Designing a minibinder against a DUF4325 domain

A tyrosine on one of the target's helices marks this site, with a second tyrosine about a turn away and a serine-rich loop nearby. The target is a DUF4325 domain-containing protein from Alphaproteobacteria, possibly one domain of it, and the binder has 66 residues. All structures and binding effects described here are computed, and none is measured.

Target sequence: MGNEIMIKMANFSAYPSGREDEDGAFNGTRFRETILRPAIEAAKQNGQVVCVSLENVLSFGSSFLEEAFGGLVRKGIADKKFLKSHLIIDPGKPSYERYKDVIFQYINDAKVA

Starting binder: MITLRAGDVELLVDPEAMREAARRGELNEEENPLRSLYRSDFDPETRERLSRVFSPEDERRFFRRD

Co-folded model of the target and the binder:
């Protein structure tokens, strides 16, 4: 059964960067709190998978990725085990596979605060 | 994927995707952080890296020209 919650990062920004609003509007905290957190909470409640597509994103701030995804762990939104089984990063093209690796490295390195 | 570093800012880009978007006129210039950076804003290692992957014409499209 198709039980995915689909998120297209490029709909948020083609150039997501920064951690907080003082860094710019399309920052990691805003992406996490307005898009990822509600999706993760719904996925937990309904037994769904969250799929984040990187298609059409042209650059990624490394601090954006760490704040948005490592922040899921730091803020207690989801633990690493849940994310590895319920968060899918769709690169959209083969050359974007490295961004997926970076995202999961940030998740793996994060600690609950 | 390559890393572009300018002071505290670190951006991850795919050079082929950037060139492709530039050719199609799809860079979304309003929100493009590269347009606020001169080539000289990047650290020396990044500048060398840019020379290997982008032409001067590419750099004029991507970075601040003032």
């Amino acid at each position: 059964m198709g039980n995915e919650i689909m998120i297209k990062m490029a709909n948020f920004s083609a150039y997501p960067s920064g951690r907080e609003d003082e860094d710019g509007a399309f920052n990691g905290t805003r992406f996490r709190e307005t898009i990822l957190r509600p999706a993760i909470e719904a996925a937990k409640q309904n037994g769904q998978v969250v799929c984040v597509s990187l298609e059409n994103v042209l650059s990624f701030g490394s601090s954006f990725l760490e704040e948005a995804f490592g922040g899921l762990v730091r803020k207690g939104i989801a633990d690493k085990k849940f994310l590895k089984s319920h968060l899918i990063i769709d690169p959209g093209k083969p050359s974007y596979e490295r961004y997926k690796d970076v995202i999961f490295q940030y998740i793996n390195d994060a600690k609950v605060a | 994927m390559i890393t572009l570093r300018a002071g505290d800012v670190e951006l991850l880009v795919d050079p082929e995707a950037m060139r492709e978007a530039a050719r199609r006129g799809e860079l979304n210039e309003e929100e493009n952080p590269l347009r606020s950076l001169y080539r000289s804003d990047f650290d020396p290692e990044t500048r060398e890296r840019l020379s290997r992957v982008f032409s001067p014409e590419d750099e004029r499209r991507f970075f601040r020209r003032d």

Edits always refer to the binder. Each trial is made on, and compared with, the reference: the best design up to that point, initially the starting binder.

Q: What does L12E/E26Q, in the second strand and a loop, do in trial 1?

A: Predicted affinity is far lower. In the reference, L12 forms a backbone hydrogen bond with target F60 and rests against target Y99 and V102, while E26 only grazes target L58. The variant cannot be placed reliably. A charge among those nonpolar groups is a plausible cause, though the edits are not separated.

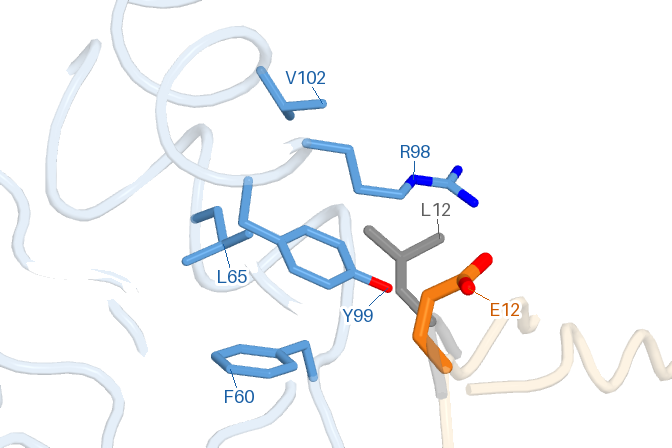
L12E beside target F60, Y99 and V102, with the old side chain gray, the new one orange and target residues blue. Here and below, any dashes link polar atoms that lie close in one sampled model; the text follows the consensus of the predictions, so the two can differ.

Q: How does L12M fare in trial 2?

A: Predicted affinity is about the same, so the reference stays. Methionine keeps leucine's contacts and adds packing with target F60 and S62. The position seems to tolerate a flexible nonpolar chain without rewarding the extra reach.

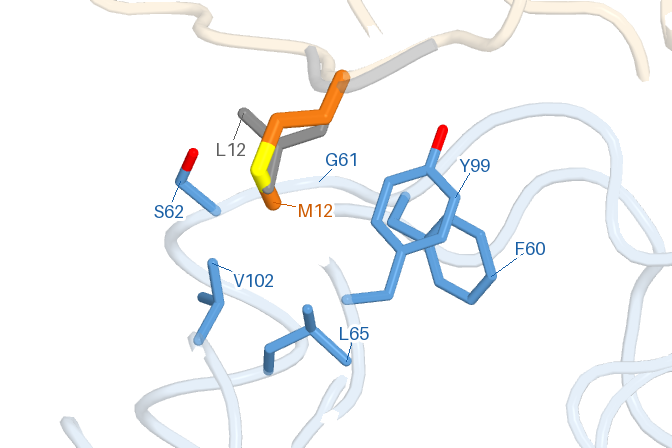
L12M with target F60, S62, Y99 and V102.

Q: Trial 3 makes two loop edits, E31Q/P33A. What follows?

A: The variant underperforms badly in silico. E31 lies against target F26 and P33 against target Y15 in the reference, but no dependable binding mode emerges after the change. Losing proline may loosen the loop and remove a ring that suits tyrosine, although E31Q could also contribute.

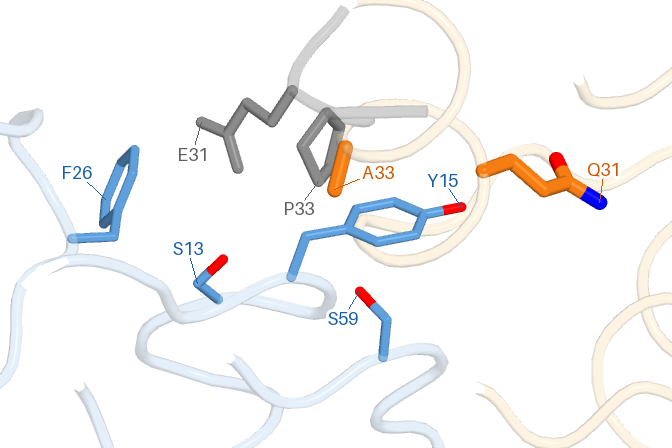
E31Q/P33A laid onto the reference pose, near target Y15 and F26.

Q: What comes of S36T/D58E, in a loop and the third helix, in trial 4?

A: It outperforms the reference in silico and replaces it. Neither position touches the target consistently, before or after, and binder L12 loses its contact with target V102. The contacts do not explain the gain, and neither edit can be credited alone.

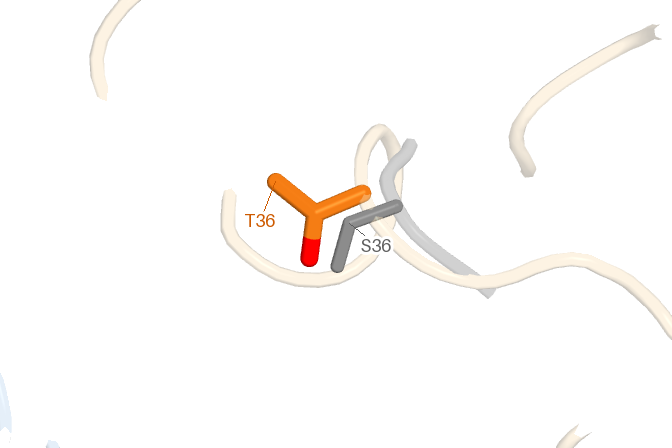
S36T, with no target residue close enough to be drawn.

Q: Trial 5 tries L27D in a loop. What is the result?

A: There is no real change in silico, and the edit is not kept. The backbone hydrogen bond from L27 to target Y15 gives way to faint contact with target Y15 and L58, and binder M18 leaves target L58. These contacts appear dispensable here.

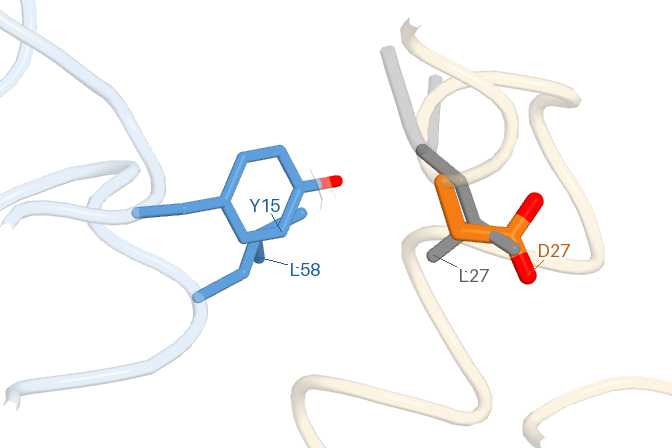
L27D near target Y15 and L58.

Q: What does E10D, in the second strand, do in trial 6?

A: Predicted affinity is much lower. E10 pairs backbone to backbone with target S62, and its side chain both hydrogen-bonds to that serine and leans on it. With aspartate, the model finds no trustworthy placement. The charge is unchanged, which suggests that side-chain length matters.

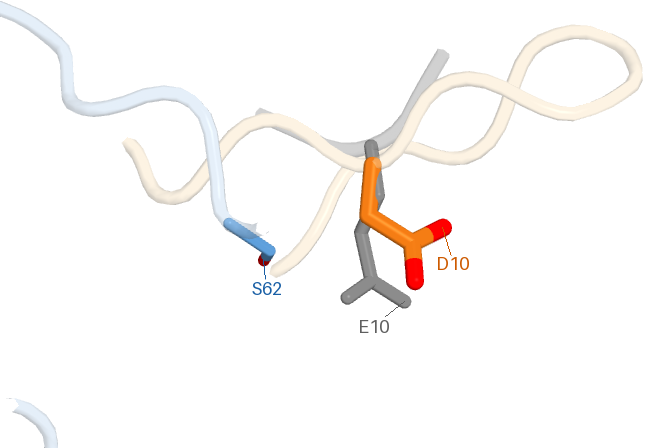
E10D laid onto the reference pose, beside target S62.

Q: How does the loop pair E26P/N28A fare in trial 7?

A: Predicted affinity is higher, and this becomes the reference. Position 26 gives up its slight touch on target L58, while position 28 still just brushes target Y15. Binder P33 gains contact with target S17, and binder L27 loses its hydrogen bond to target Y15. Proline may settle the loop into a useful shape, but its share is not isolated.

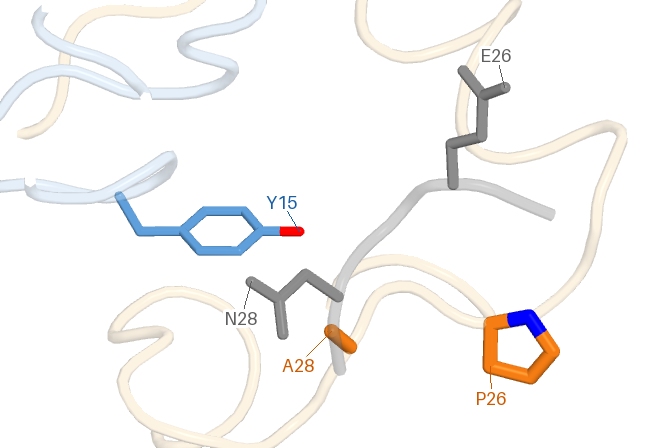
E26P/N28A near target Y15.

Q: Trial 8 puts V13M into the second strand. What happens?

A: The design underperforms by a wide margin in silico. V13 sits against target S59, whereas the methionine variant has no reliable pose. Valine is compact and favors strands, so a longer chain may crowd this spot or weaken the strand.

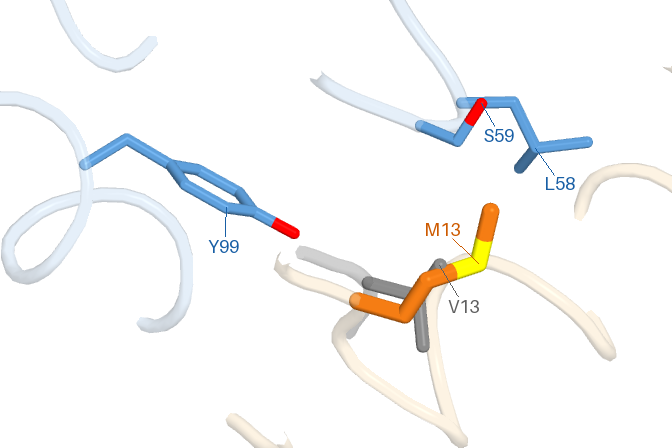
V13M laid onto the reference pose, with target L58, S59 and Y99.

Q: What does E10N bring in trial 9?

A: It brings far lower predicted affinity. The backbone bond to target S62 survives, but the side-chain hydrogen bond and packing vanish, as does the contact between binder P33 and target S17. Asparagine and aspartate are both shorter than glutamate, so reach is a likely shared explanation.

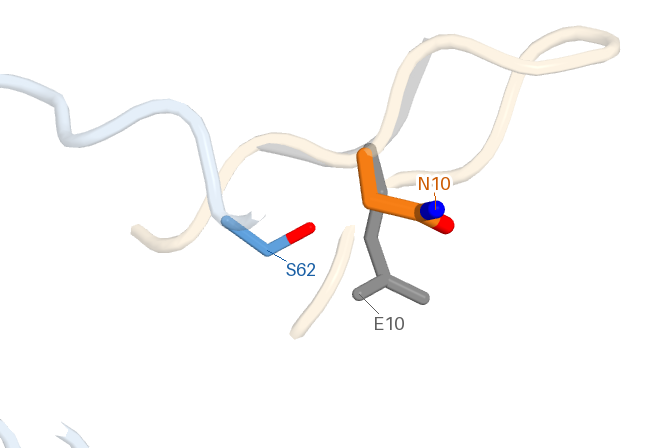
E10N beside target S62.

Q: How does M18L, in the first helix, compare in trial 10?

A: The two designs are about level in silico, so methionine stays. Either side chain meets target L58, as expected of similarly sized nonpolar residues. Binder P33 loses target S17 here too, with little apparent cost.

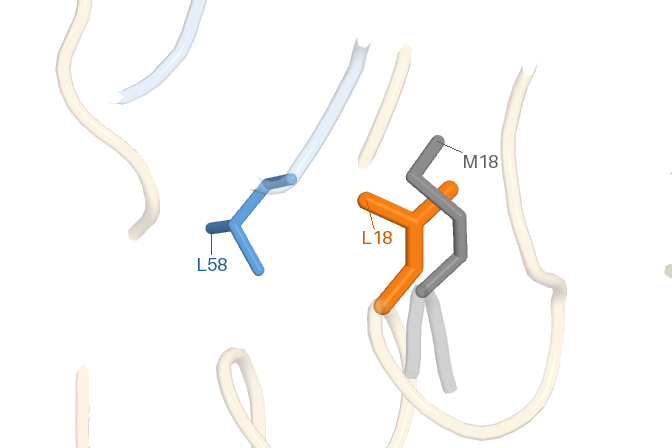
M18L with target L58.

Q: Trial 11 combines L12M/E31F. What is the outcome?

A: Predicted affinity is sharply lower. M12 adds contacts with target F60, S62 and V102, and F31 meets target F26 as glutamate did, while binder M1 loses target V102. The contacts leave the size of the drop unexplained. L12M alone was neutral on an earlier reference, which casts suspicion on E31F without settling the matter.

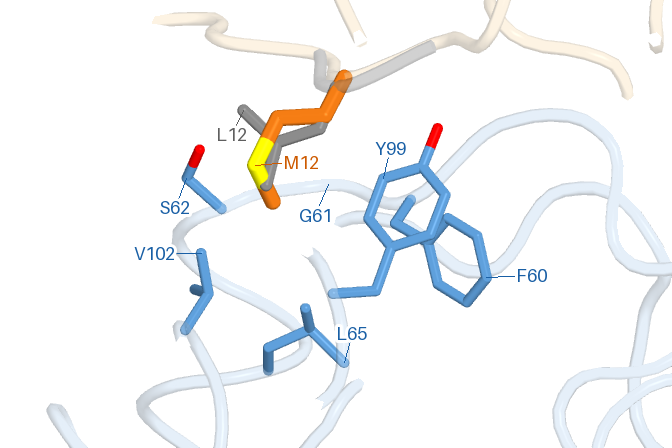
L12M with target F60, S62, Y99 and V102.

Q: What about E10A/L12V, both in the second strand, in trial 12?

A: This pair underperforms heavily in silico. The reference holds target S62 through E10 and target F60 and Y99 through L12, but the variant's placement is uncertain. Alanine cannot make glutamate's side-chain hydrogen bond, in keeping with the other edits at position 10. Valine's own effect is unknown.

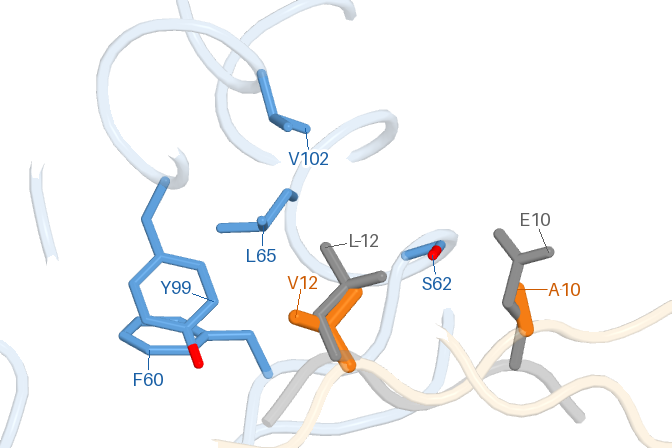
E10A/L12V laid onto the reference pose, with target F60, S62 and Y99.

Q: Trial 13 changes two loop residues with D14L/L27Y. How does it do?

A: Predicted affinity is far lower. D14 hydrogen-bonds to target S95 and, through its backbone, to target Y99, while resting on target Y96. L14 touches all three but makes neither bond, and Y27 gives up the contact that L27 now has with target L58. The surroundings shift too: binder L12 and E16 gain hydrogen bonds to target Y99 and S95, and binder A17 moves from target Y96 to L58. Aspartate's polar contacts may be hard to replace, though L27Y could share the blame.

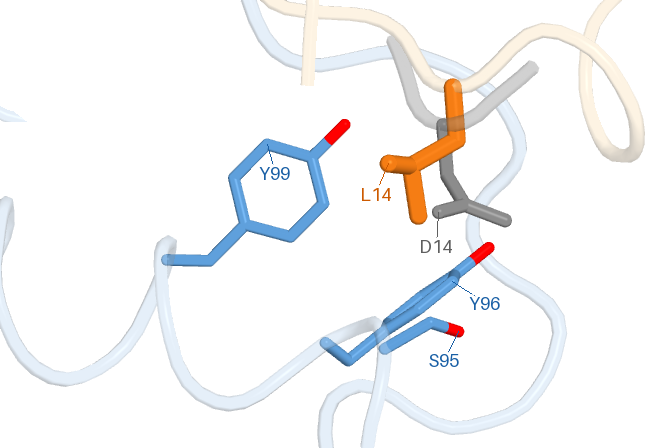
D14L with target S95, Y96 and Y99.

Q: What does the loop edit L34E do in trial 14?

A: In silico, it underperforms severely. L34 lies against target S59, and with glutamate no credible complex is predicted. Leucine may cover this part of the target or support the binder's own loop, and a charged group would suit either role poorly.

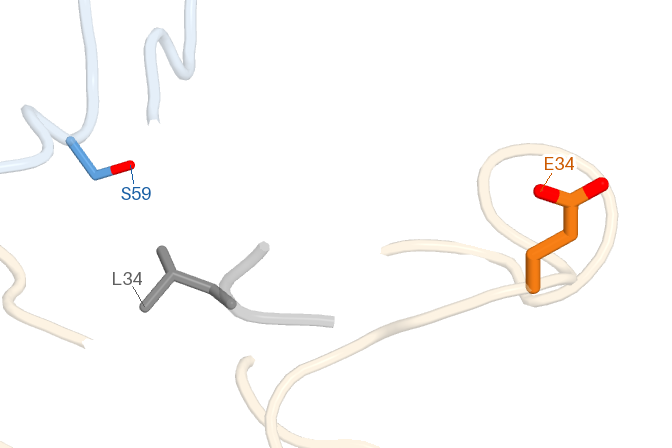
L34E laid onto the reference pose, beside target S59.

Q: Trial 15 places A17S in the first helix. What results?

A: Predicted affinity is higher, and the variant takes over as the reference. Serine keeps alanine's contact with target Y96 and adds a hydrogen bond to target K93, while binder P33 loses target S17. The hydroxyl probably helps by giving the lysine a partner with little added bulk.

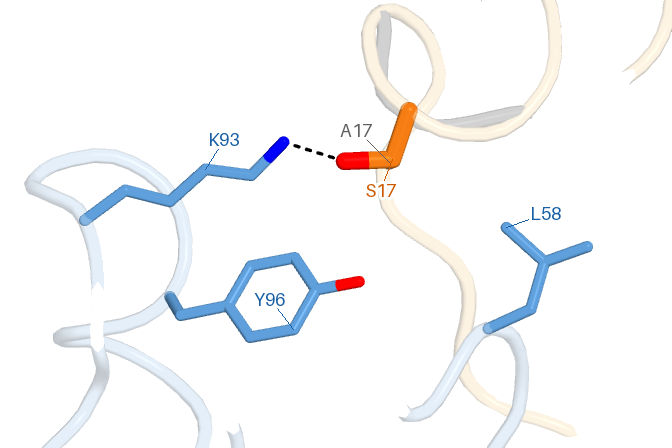
A17S with target L58, K93 and Y96.

Q: How does L12F/S17D fare in trial 16?

A: It falls far below the reference in silico. F12 extends to target F60, S62, L65 and V102. D17 forms a salt bridge with target K93, hydrogen-bonds to target Y96 and touches target L58. Meanwhile binder M1 loses target V102, and binder A21 shifts from target L58 to Y15. The larger side chains may displace their neighbors, but neither is tested alone, and the added contacts evidently do not ensure a better prediction.

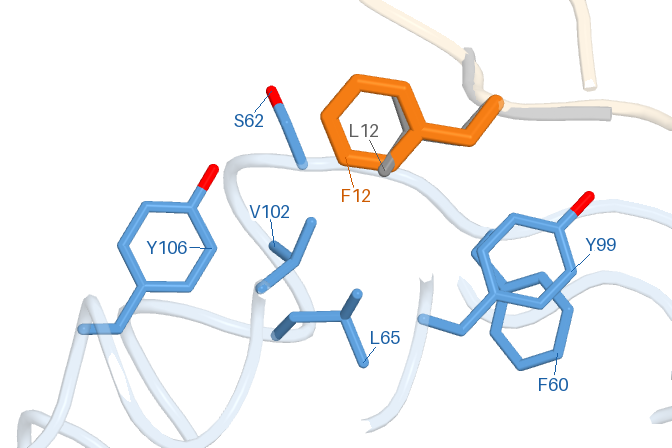
L12F with target F60, S62, L65, Y99 and V102.

Q: What does D14S/S17Q do in trial 17?

A: Predicted affinity ends up much lower. In the reference these positions hydrogen-bond to target S95, Y99 and K93 and both touch target Y96, whereas the variant cannot be positioned with confidence. Serine may be too short at 14, glutamine too long at 17, or both.

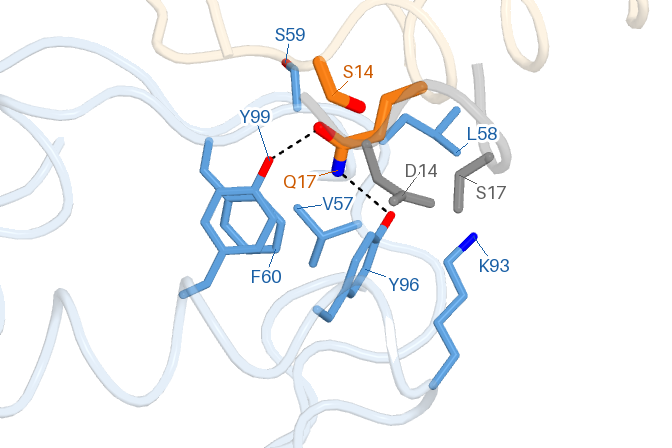
D14S/S17Q laid onto the reference pose, with target K93, Y96 and Y99.

The best design overall comes from trial 15 and carries A17S/E26P/N28A/S36T/D58E. Its predicted affinity is far higher than the starting binder's, and its interface is modelled with confidence.

Final binder: MITLRAGDVELLVDPESMREAARRGPLAEEENPLRTLYRSDFDPETRERLSRVFSPEEERRFFRRD

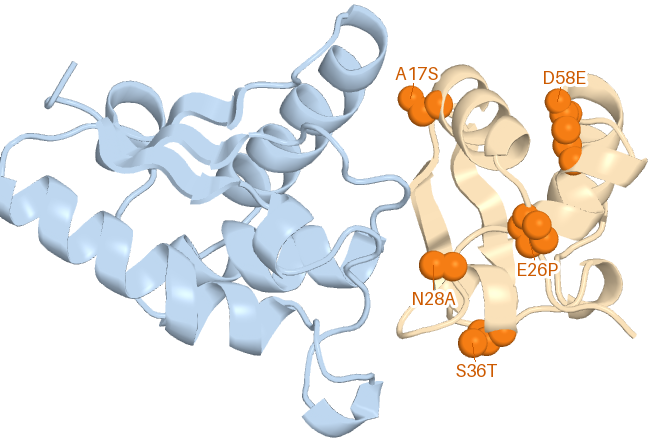
The final complex, with the target pale blue, the binder pale orange and side chains that differ from the start as orange spheres.

For this target, the predictions favor a binder strand that pairs with the backbone of target F60 and S62. On that strand they favor glutamate at 10 to reach target S62, leucine or methionine at 12 against target Y99, and compact valine at 13 beside target S59. Along the target's helix, binder M1 covers target R98, Y99 and V102, although it is never varied. Aspartate at 14 appears to suit target S95 and Y99, and a small serine at 17 links target K93 and Y96.

On the target's loops, the favored residues are methionine or leucine at 18 for target L58 and leucine at 34 for target S59. On evidence from paired edits only, binder E31 and P33 are worth keeping against target F26 and Y15. The predictions argue against shortening position 10, lengthening 13 or putting an acid at 34 and, less certainly, against charge at 12 or larger residues at 17. They also favor exploring positions with little target contact, since the edit pairs at 26 and 28 and at 36 and 58 both raise predicted affinity.